Tuning a minibinder against a photolyase-related protein

A binder for this site had to cover an oily helical surface while accommodating the charged and polar groups around it. Nonpolar side chains need close-fitting partners, whereas charges shed their water reluctantly unless offered something in return. The target was a deoxyribodipyrimidine photo-lyase-related protein from Enterobacter, possibly a single domain of it, and the binder had 67 residues. All structures and outcomes here came from modelling, and none was checked by experiment.

Target: MTELRLILGDQLNPHHSWFDACNPNVIYVMLELRAETAYVLHHAQKVIAIFAAMRAFASALKEKGHRVRYVRLSDGSNRGALEDNLNALVAHYGADRVIWQEPDEWRLDTQLQAWANAASVETACVSSEHFFTHP

Starting binder: SEEEKQKELREADQMFKDLLGDIEPELRFIMEERGKSEEEIQKAKEKARRASEINKQKMKEAIRNSN

Structure prediction before any mutation:
């Protein structure tokens, strides 16, 4: 009954088919991870831009009526790692399914596939629609 | 409307304040874990604050120019 949909920082597309209608069985999940903070040492402008865009996107989704769980760096529930946060959220919501959009980065794709292989819930990966062009 | 733009500008100010407040402690934690000096930590904090200001001004300009 409950489906978690993970939105990654480079997937802030309000026109993605996910957002066409509100669905009370869907919770969008966005996470500010400690690994991203480590990149601030060398890429501060980029990391800050991504987190700011993520926070604004989450606010816009909430204004449209979508259910959003946003986990900030300072959130007491933030476990730091992607896998630990996903496991905690699955348990918290009693989720039946976790879905994410195809990551552009190989490291993140590998990380999510490894998590999915060990997961006790149904998982799926869908198109990001990121570079999708239509004739 | 102008009232909506002013609200969005105030929300942008608050959002970047909150974000920098979240990032600076994590940055310090990571740098201390790596044995960085207080001088290096302060330089990294200054860089993050400048990056935040640049991004904030970009967002505010987009808000001002929206229709």
């Amino acid at each position: 009954m409950t489906e978690l949909r993970l939105i990654l920082g480079d997937q802030l597309n309000p026109h993605h088919s996910w957002f066409d209608a509100c669905n009370p069985n869907v919770i969008y999940v966005m996470l500010e991870l400690r690994a991203e903070t480590a990149y601030v040492l060398h890429h501060a402008q980029k990391v800050i831009a991504i987190f700011a865009a993520m926070r604004a996107f989450a606010s816009a989704l909430k204004e449209k009526g979508h259910r959003v769980r946003y986990v900030r760096l300072s959130d007491g529930s933030n476990r730091g790692a992607l896998e630990d946060n996903l496991n905690a959220l699955v348990a918290h919501y009693g989720a039946d399914r976790v879905i994410w959009q195809e990551p552009d980065e190989w490291r993140l794709d590998t990380q999510l596939q490894a998590w999915a292989n060990a997961a006790s819930v149904e998982t799926a990966c869908v198109s990001s629609e990121h570079f999708f062009t239509h004739p | 409307s102008e009232e909506e733009k002013q609200k969005e500008l105030r929300e942008a100010d608050q959002m970047f304040k909150d974000l920098l407040g979240d990032i600076e402690p994590e940055l310090r934690f990571i740098m201390e874990e790596r044995g960085k000096s207080e001088e290096e930590i302060q330089k990294a904090k200054e860089k993050a604050r400048r990056a935040s200001e640049i991004n904030k001004q970009k967002m505010k300009e987009a808000i001002r120019n929206s229709n």

The binder's first helix lay along the target's I48, F51 and A52 and continued over V40 and L41, passing target arginines R34 and R55. Its second helix met the target's A44, Q45, I48 and A49. Each round mutated the binder and compared it with the baseline, the best design so far, which initially was the starting sequence.

Round 1 tried F16L+D18W+I23F. F16 had rested on the target's I48 and A52, D18 had grazed its R55 and R72, and I23 had met its V40. The variant came out far behind in the prediction. The binder sat differently, with L16 disengaged and both new rings on target I48 and A52, suggesting that they had displaced the original packing.

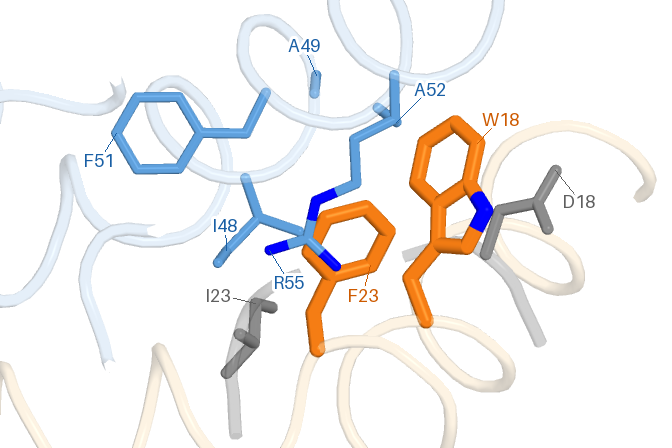
I23F and D18W near target I48, F51, A52 and R55, with the old binder overlaid on the new pose (old side chains gray, new ones orange, target residues blue). Dashes in these pictures mark polar contacts in a single prediction; some don't hold up in repeat predictions, and the text doesn't count them.

In round 2, K47S+S52Y replaced a lysine that skimmed the target's L41 and H42 and a serine set against its I48. The prediction put this pair far behind. S47 had no lasting contact and Y52 only brushed I48, so tyrosine may have been too large for the serine's place.

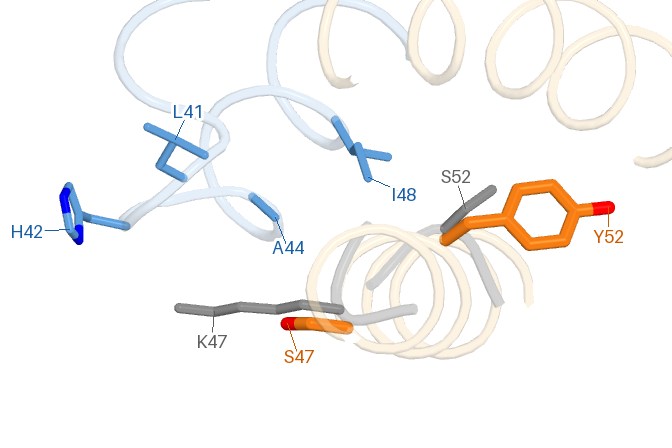
S52Y and K47S beside target L41, H42, A44 and I48.

Round 3 combined L19T+N55L. L19 had nestled against the target's F51, A52 and R55, while N55 had hydrogen-bonded to the backbone of target Q45 and touched I48 and A49. This design fell behind. T19 met I48 and hydrogen-bonded to R55, and L55 lay against Q45, I48 and A49. Giving up leucine's cover of F51 and A52 was a plausible cost.

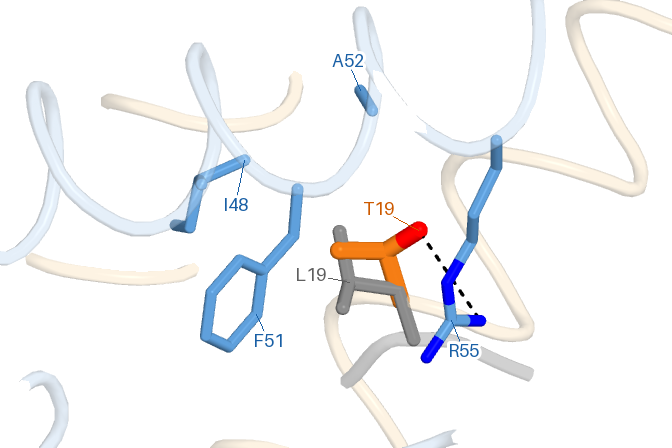
L19T with target I48, F51, A52 and R55.

Round 4 introduced D22W+I23Y+R34V. D22 had formed a salt bridge with target R55, hydrogen-bonded to S74 and touched L73, despite the like charge of nearby E32. I23 had met target V40, and the binder's own R34 had grazed target A38 and L41. The result was far behind, and the binder could not be placed reliably. Tryptophan could not have kept the salt bridge, one possible cause.

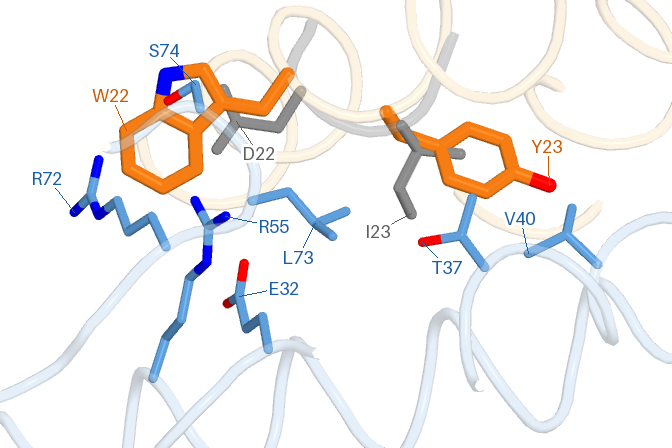
D22W and I23Y overlaid on the baseline pose, near target V40, R55 and S74.

L19V+L27W+R34Y, in round 5, changed the leucine on target F51, the leucine on target V40 and L41, and the loosely engaged binder arginine. It landed far behind. The pose shifted, with V19 adding target I48 to its contacts, W27 moving to A44 and Y34 meeting L41. The bulky tryptophan may have pushed the helix out of position.

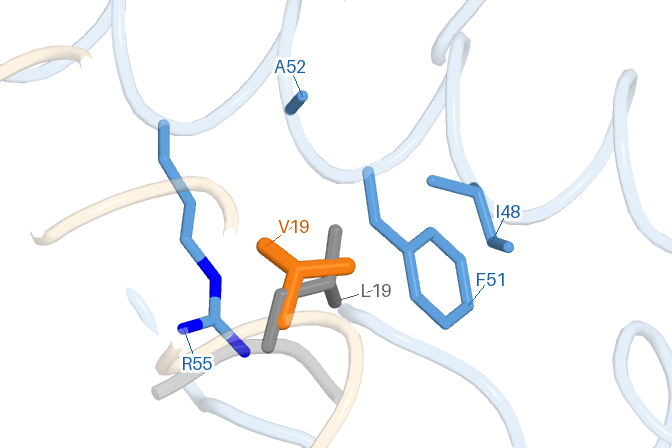
L19V against target I48, F51, A52 and R55.

Round 6 paired L19F+E26K. L19 had covered target F51 and A52, and E26 had touched target T37 and L73 while forming a salt bridge with R34. Far behind in the prediction, the variant had no dependable pose. Crowding by the ring and repulsion between lysine and arginine were both possible.

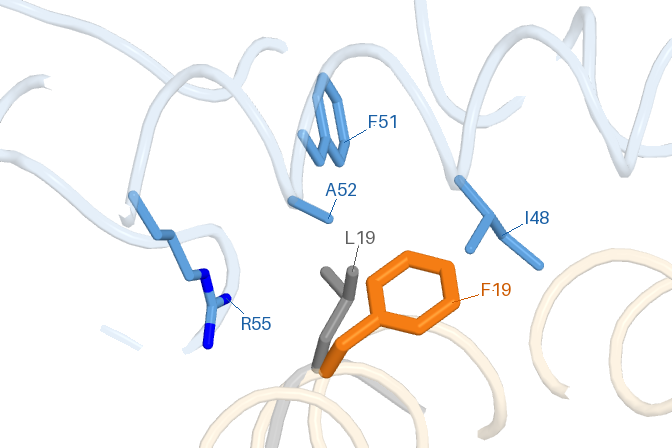
L19F overlaid on the baseline pose, beside target F51, A52 and R55.

Round 7 tested F16Y+L27W, at residues that had lain on target I48 and A52 and on target V40 and L41, respectively. It too came out far behind. Y16 kept the same partners, but W27 left its patch for A44 and I48, again suggesting a poor fit for tryptophan.

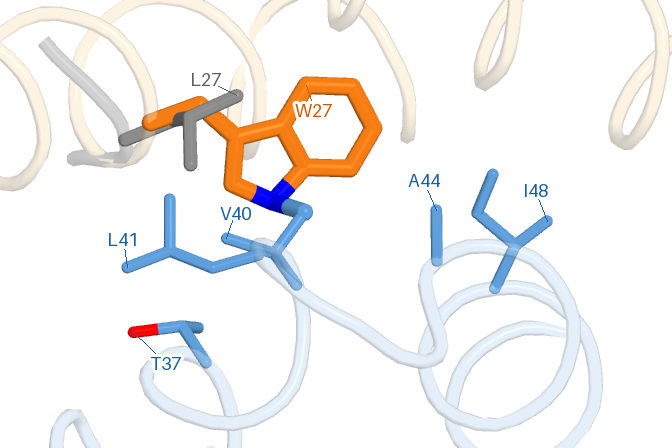
L27W among target V40, L41, A44 and I48.

In round 8, M15W+A51L enlarged a methionine lying on the target's A52 and R55 and an alanine tucked against its A44 and Q45. The pair finished far behind, with no trustworthy placement. Either side chain may have outgrown its space.

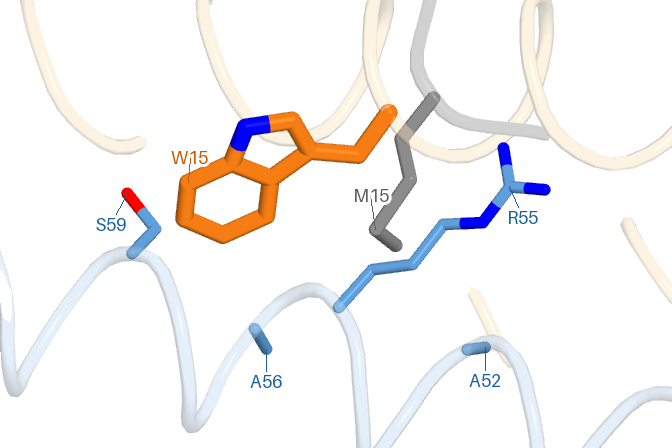
M15W near target A52, R55 and A56.

A51W+N55Q followed in round 9, altering that alanine and the asparagine bonded to the target's Q45 backbone. The prediction placed it behind the baseline. W51 touched Q45 but no longer A44, while Q55 kept I48 and A49 without the hydrogen bond. The second helix probably sat less snugly, although binder D18 gained a salt bridge to target R72.

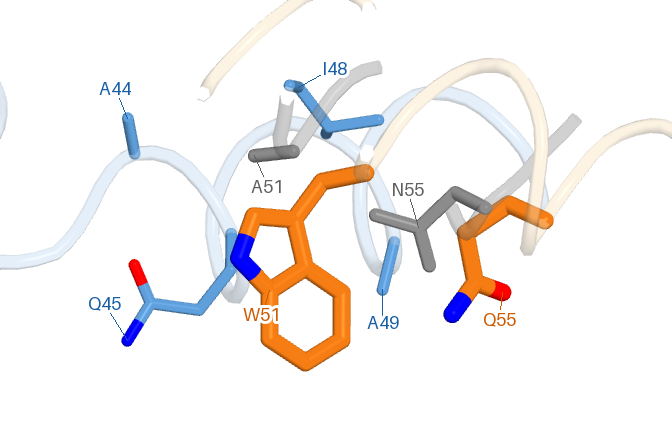
N55Q and A51W facing target A44, Q45, I48 and A49.

Round 10 made K47G+I54L+N55H. K47 had skimmed target L41 and H42, I54 had grazed target Q45, and N55 had bonded to its backbone. This variant came out behind. H55 preserved the bond, but both it and binder S52 lost target I48, and neither G47 nor L54 held a contact. Thinner packing, or glycine loosening the helix, could have been responsible.

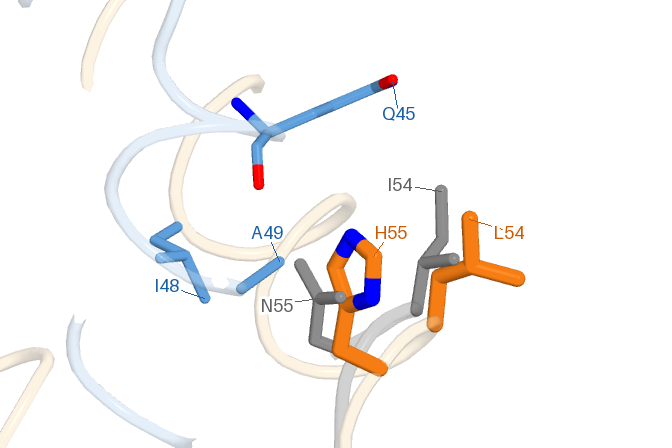
N55H and I54L beside target Q45, I48 and A49.

Round 11 brought M15W+R34I+N55F, at positions that had touched target A52 and R55, grazed target A38 and L41, and bonded to target Q45, respectively. It ended far behind. The pose was too uncertain to read contacts from, though M15W had also featured in an earlier loss of this kind.

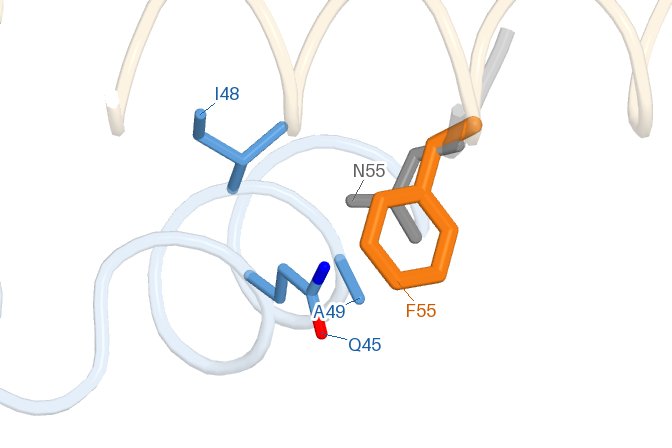
N55F with target Q45, I48 and A49.

Round 12 tried D18E+F29E+N55V. D18 had only just reached target R55 and R72, F29 had leaned on target R34, and N55 had bonded to target Q45. The design came out ahead in the prediction and became the baseline, carrying all three mutations forward. E18 formed a salt bridge with R72, and E29 and the unchanged binder E33 both paired with R34. V55 gave up the hydrogen bond but nestled against Q45, I48 and A49. Better charge pairing probably helped, although no mutation was tested alone.

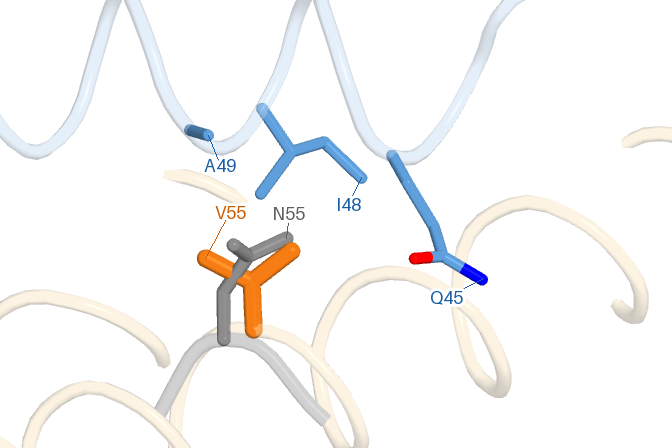
N55V against target Q45, I48 and A49.

In round 13, L19F+I23M+A51F changed the leucine on target F51, an isoleucine now only skirting target T37, I48, F51 and L73, and the alanine on target A44 and Q45. It fell far behind the new baseline and could not be positioned with confidence. Two added rings may have kept the helices from settling.

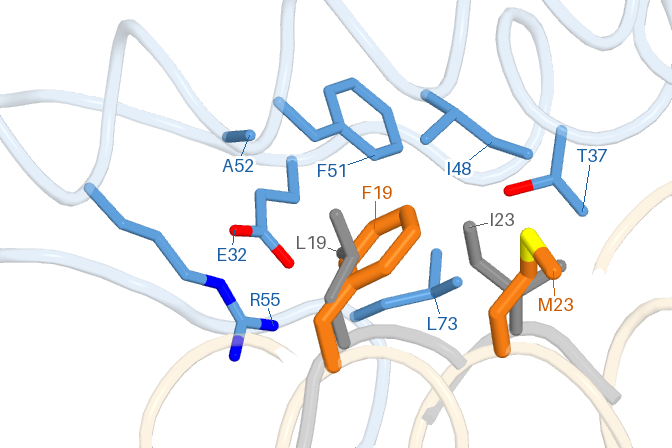
L19F and I23M near target T37, I48, F51 and L73.

Round 14 revisited that leucine and isoleucine with L19E+I23V+M59P, also replacing a methionine that grazed target A56. The prediction left it far behind, without a credible pose. A charge on an oily patch and a proline within a helix were both likely liabilities.

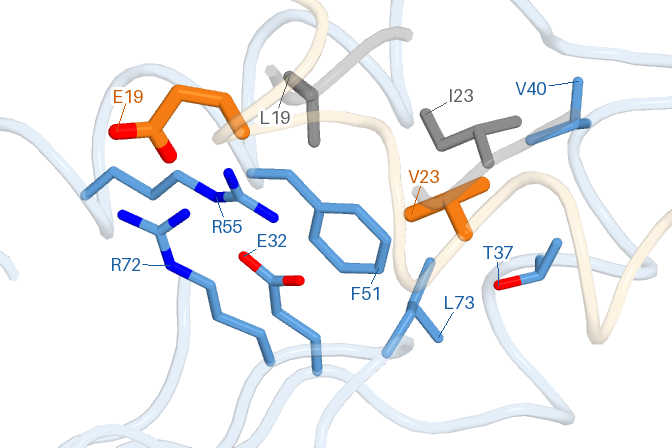
L19E and I23V overlaid on the baseline pose, near target V40, F51 and R55.

Round 15 applied D22G+I30P+E33Q. D22 had bonded to target R55 and S74, I30 had covered target R34, T37 and A38, and E33 had paired with target R34. The variant came out behind. G22 scarcely reached L73 and S74, P30 and Q33 disengaged, and binder E29 lost its salt bridge. Shedding so much charge pairing and packing probably explained the decline.

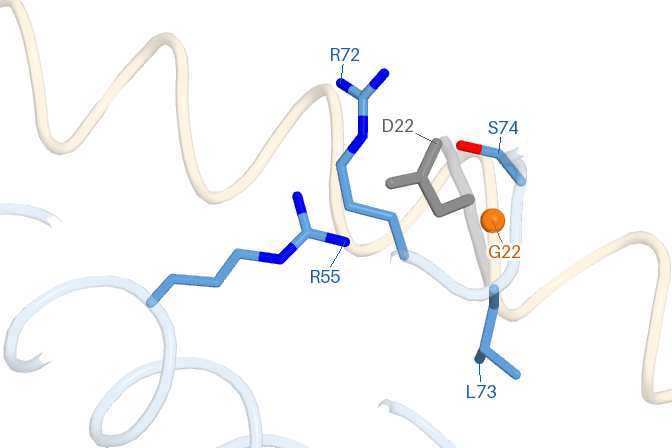
D22G beside target R55, R72, L73 and S74.

D22E+E26R+L27F made up round 16. D22 had held target R55 and S74, E26 had met target R34 and T37, and L27 had rested on target L41. This set also finished behind. E22 kept its bonds and added a salt bridge to R72, while F27 moved to V40. However, R26 put a positive charge beside target R34, which lost binder E29 and I30, so repulsion may have outweighed the gains.

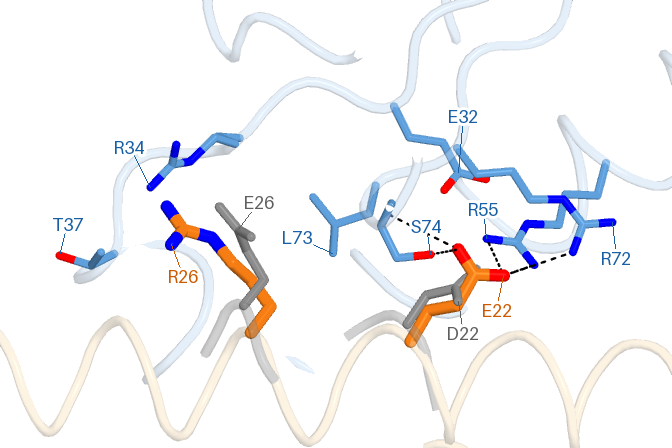
D22E and E26R among target R34, R55, R72 and S74.

Round 17 tested E26T+K45Q. E26 had touched target T37 and paired with R34, whereas K45 had no regular target partner. The pair came out ahead, and both mutations entered the baseline. T26 fitted against T37 and L73, binder D22 regained L73, and the binder's Q45 stayed out of contact. Closer packing may have compensated for losing the salt bridges from positions 26 and 29, although an indirect effect of K45Q could not be excluded.

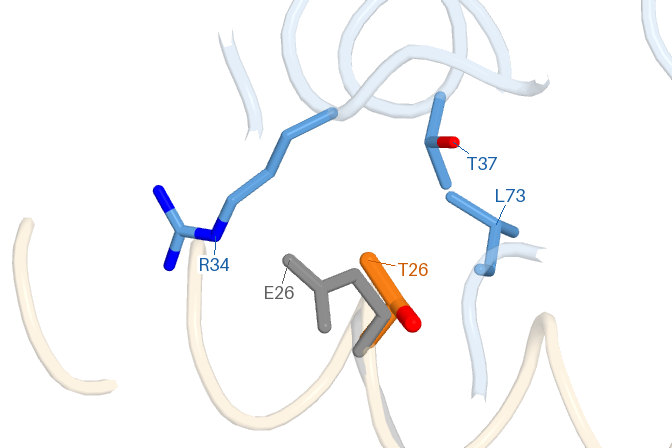
E26T with target R34, T37 and L73.

Round 18 combined M15Y+L19H+D22G. M15 and L19 had shared target A52 and R55, and D22 had bonded to target R55 and S74. The result was far behind, with no reliable placement. Disturbing three partners of R55 together may have been too much.

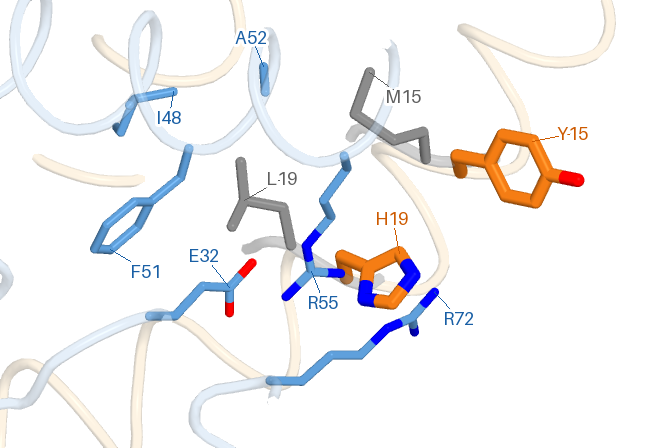
L19H and M15Y overlaid on the baseline pose, near target F51, A52 and R55.

The best design was therefore that of round 17, carrying D18E+E26T+F29E+K45Q+N55V. It came out far ahead of the start in the prediction, with a confidently modelled interface.

Final binder: SEEEKQKELREADQMFKELLGDIEPTLREIMEERGKSEEEIQKAQEKARRASEIVKQKMKEAIRNSN

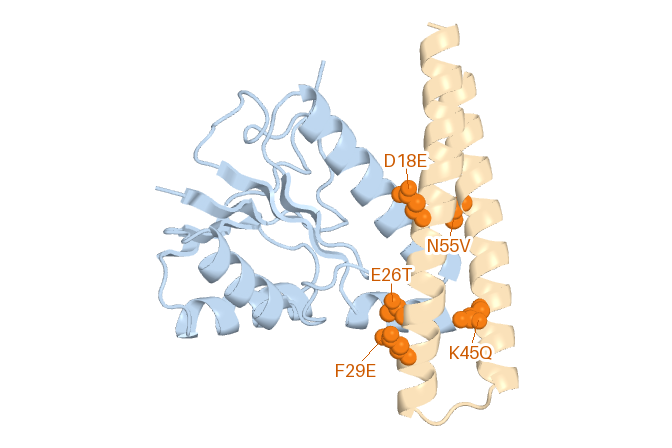
The final complex, with the target pale blue, the binder pale orange and side chains that differ from the start as orange spheres.

For this target, the predictions favored keeping the binder's nonpolar core: M15, F16 and L19 over the target's I48, F51, A52 and R55, with L27, I30 and M31 along its T37 to L41 stretch. On the second helix they favored the compact A51, S52 and V55, facing the target's A44, Q45, I48 and A49. Around this core, the preferred design offered acids to the target's arginines, pairing E18 with R72, D22 with R55 and E33 with R34, and placed a small neutral threonine at 26 against target T37 and L73.

The predictions disfavored replacing binder L19 or I23, enlarging positions 15, 27, 51 or 52, removing the acid at 22, placing a positive charge at 26, and putting proline or glycine into the helices. Because mutations always came in groups, these preferences were inferred from combinations and remained uncertain for any single position.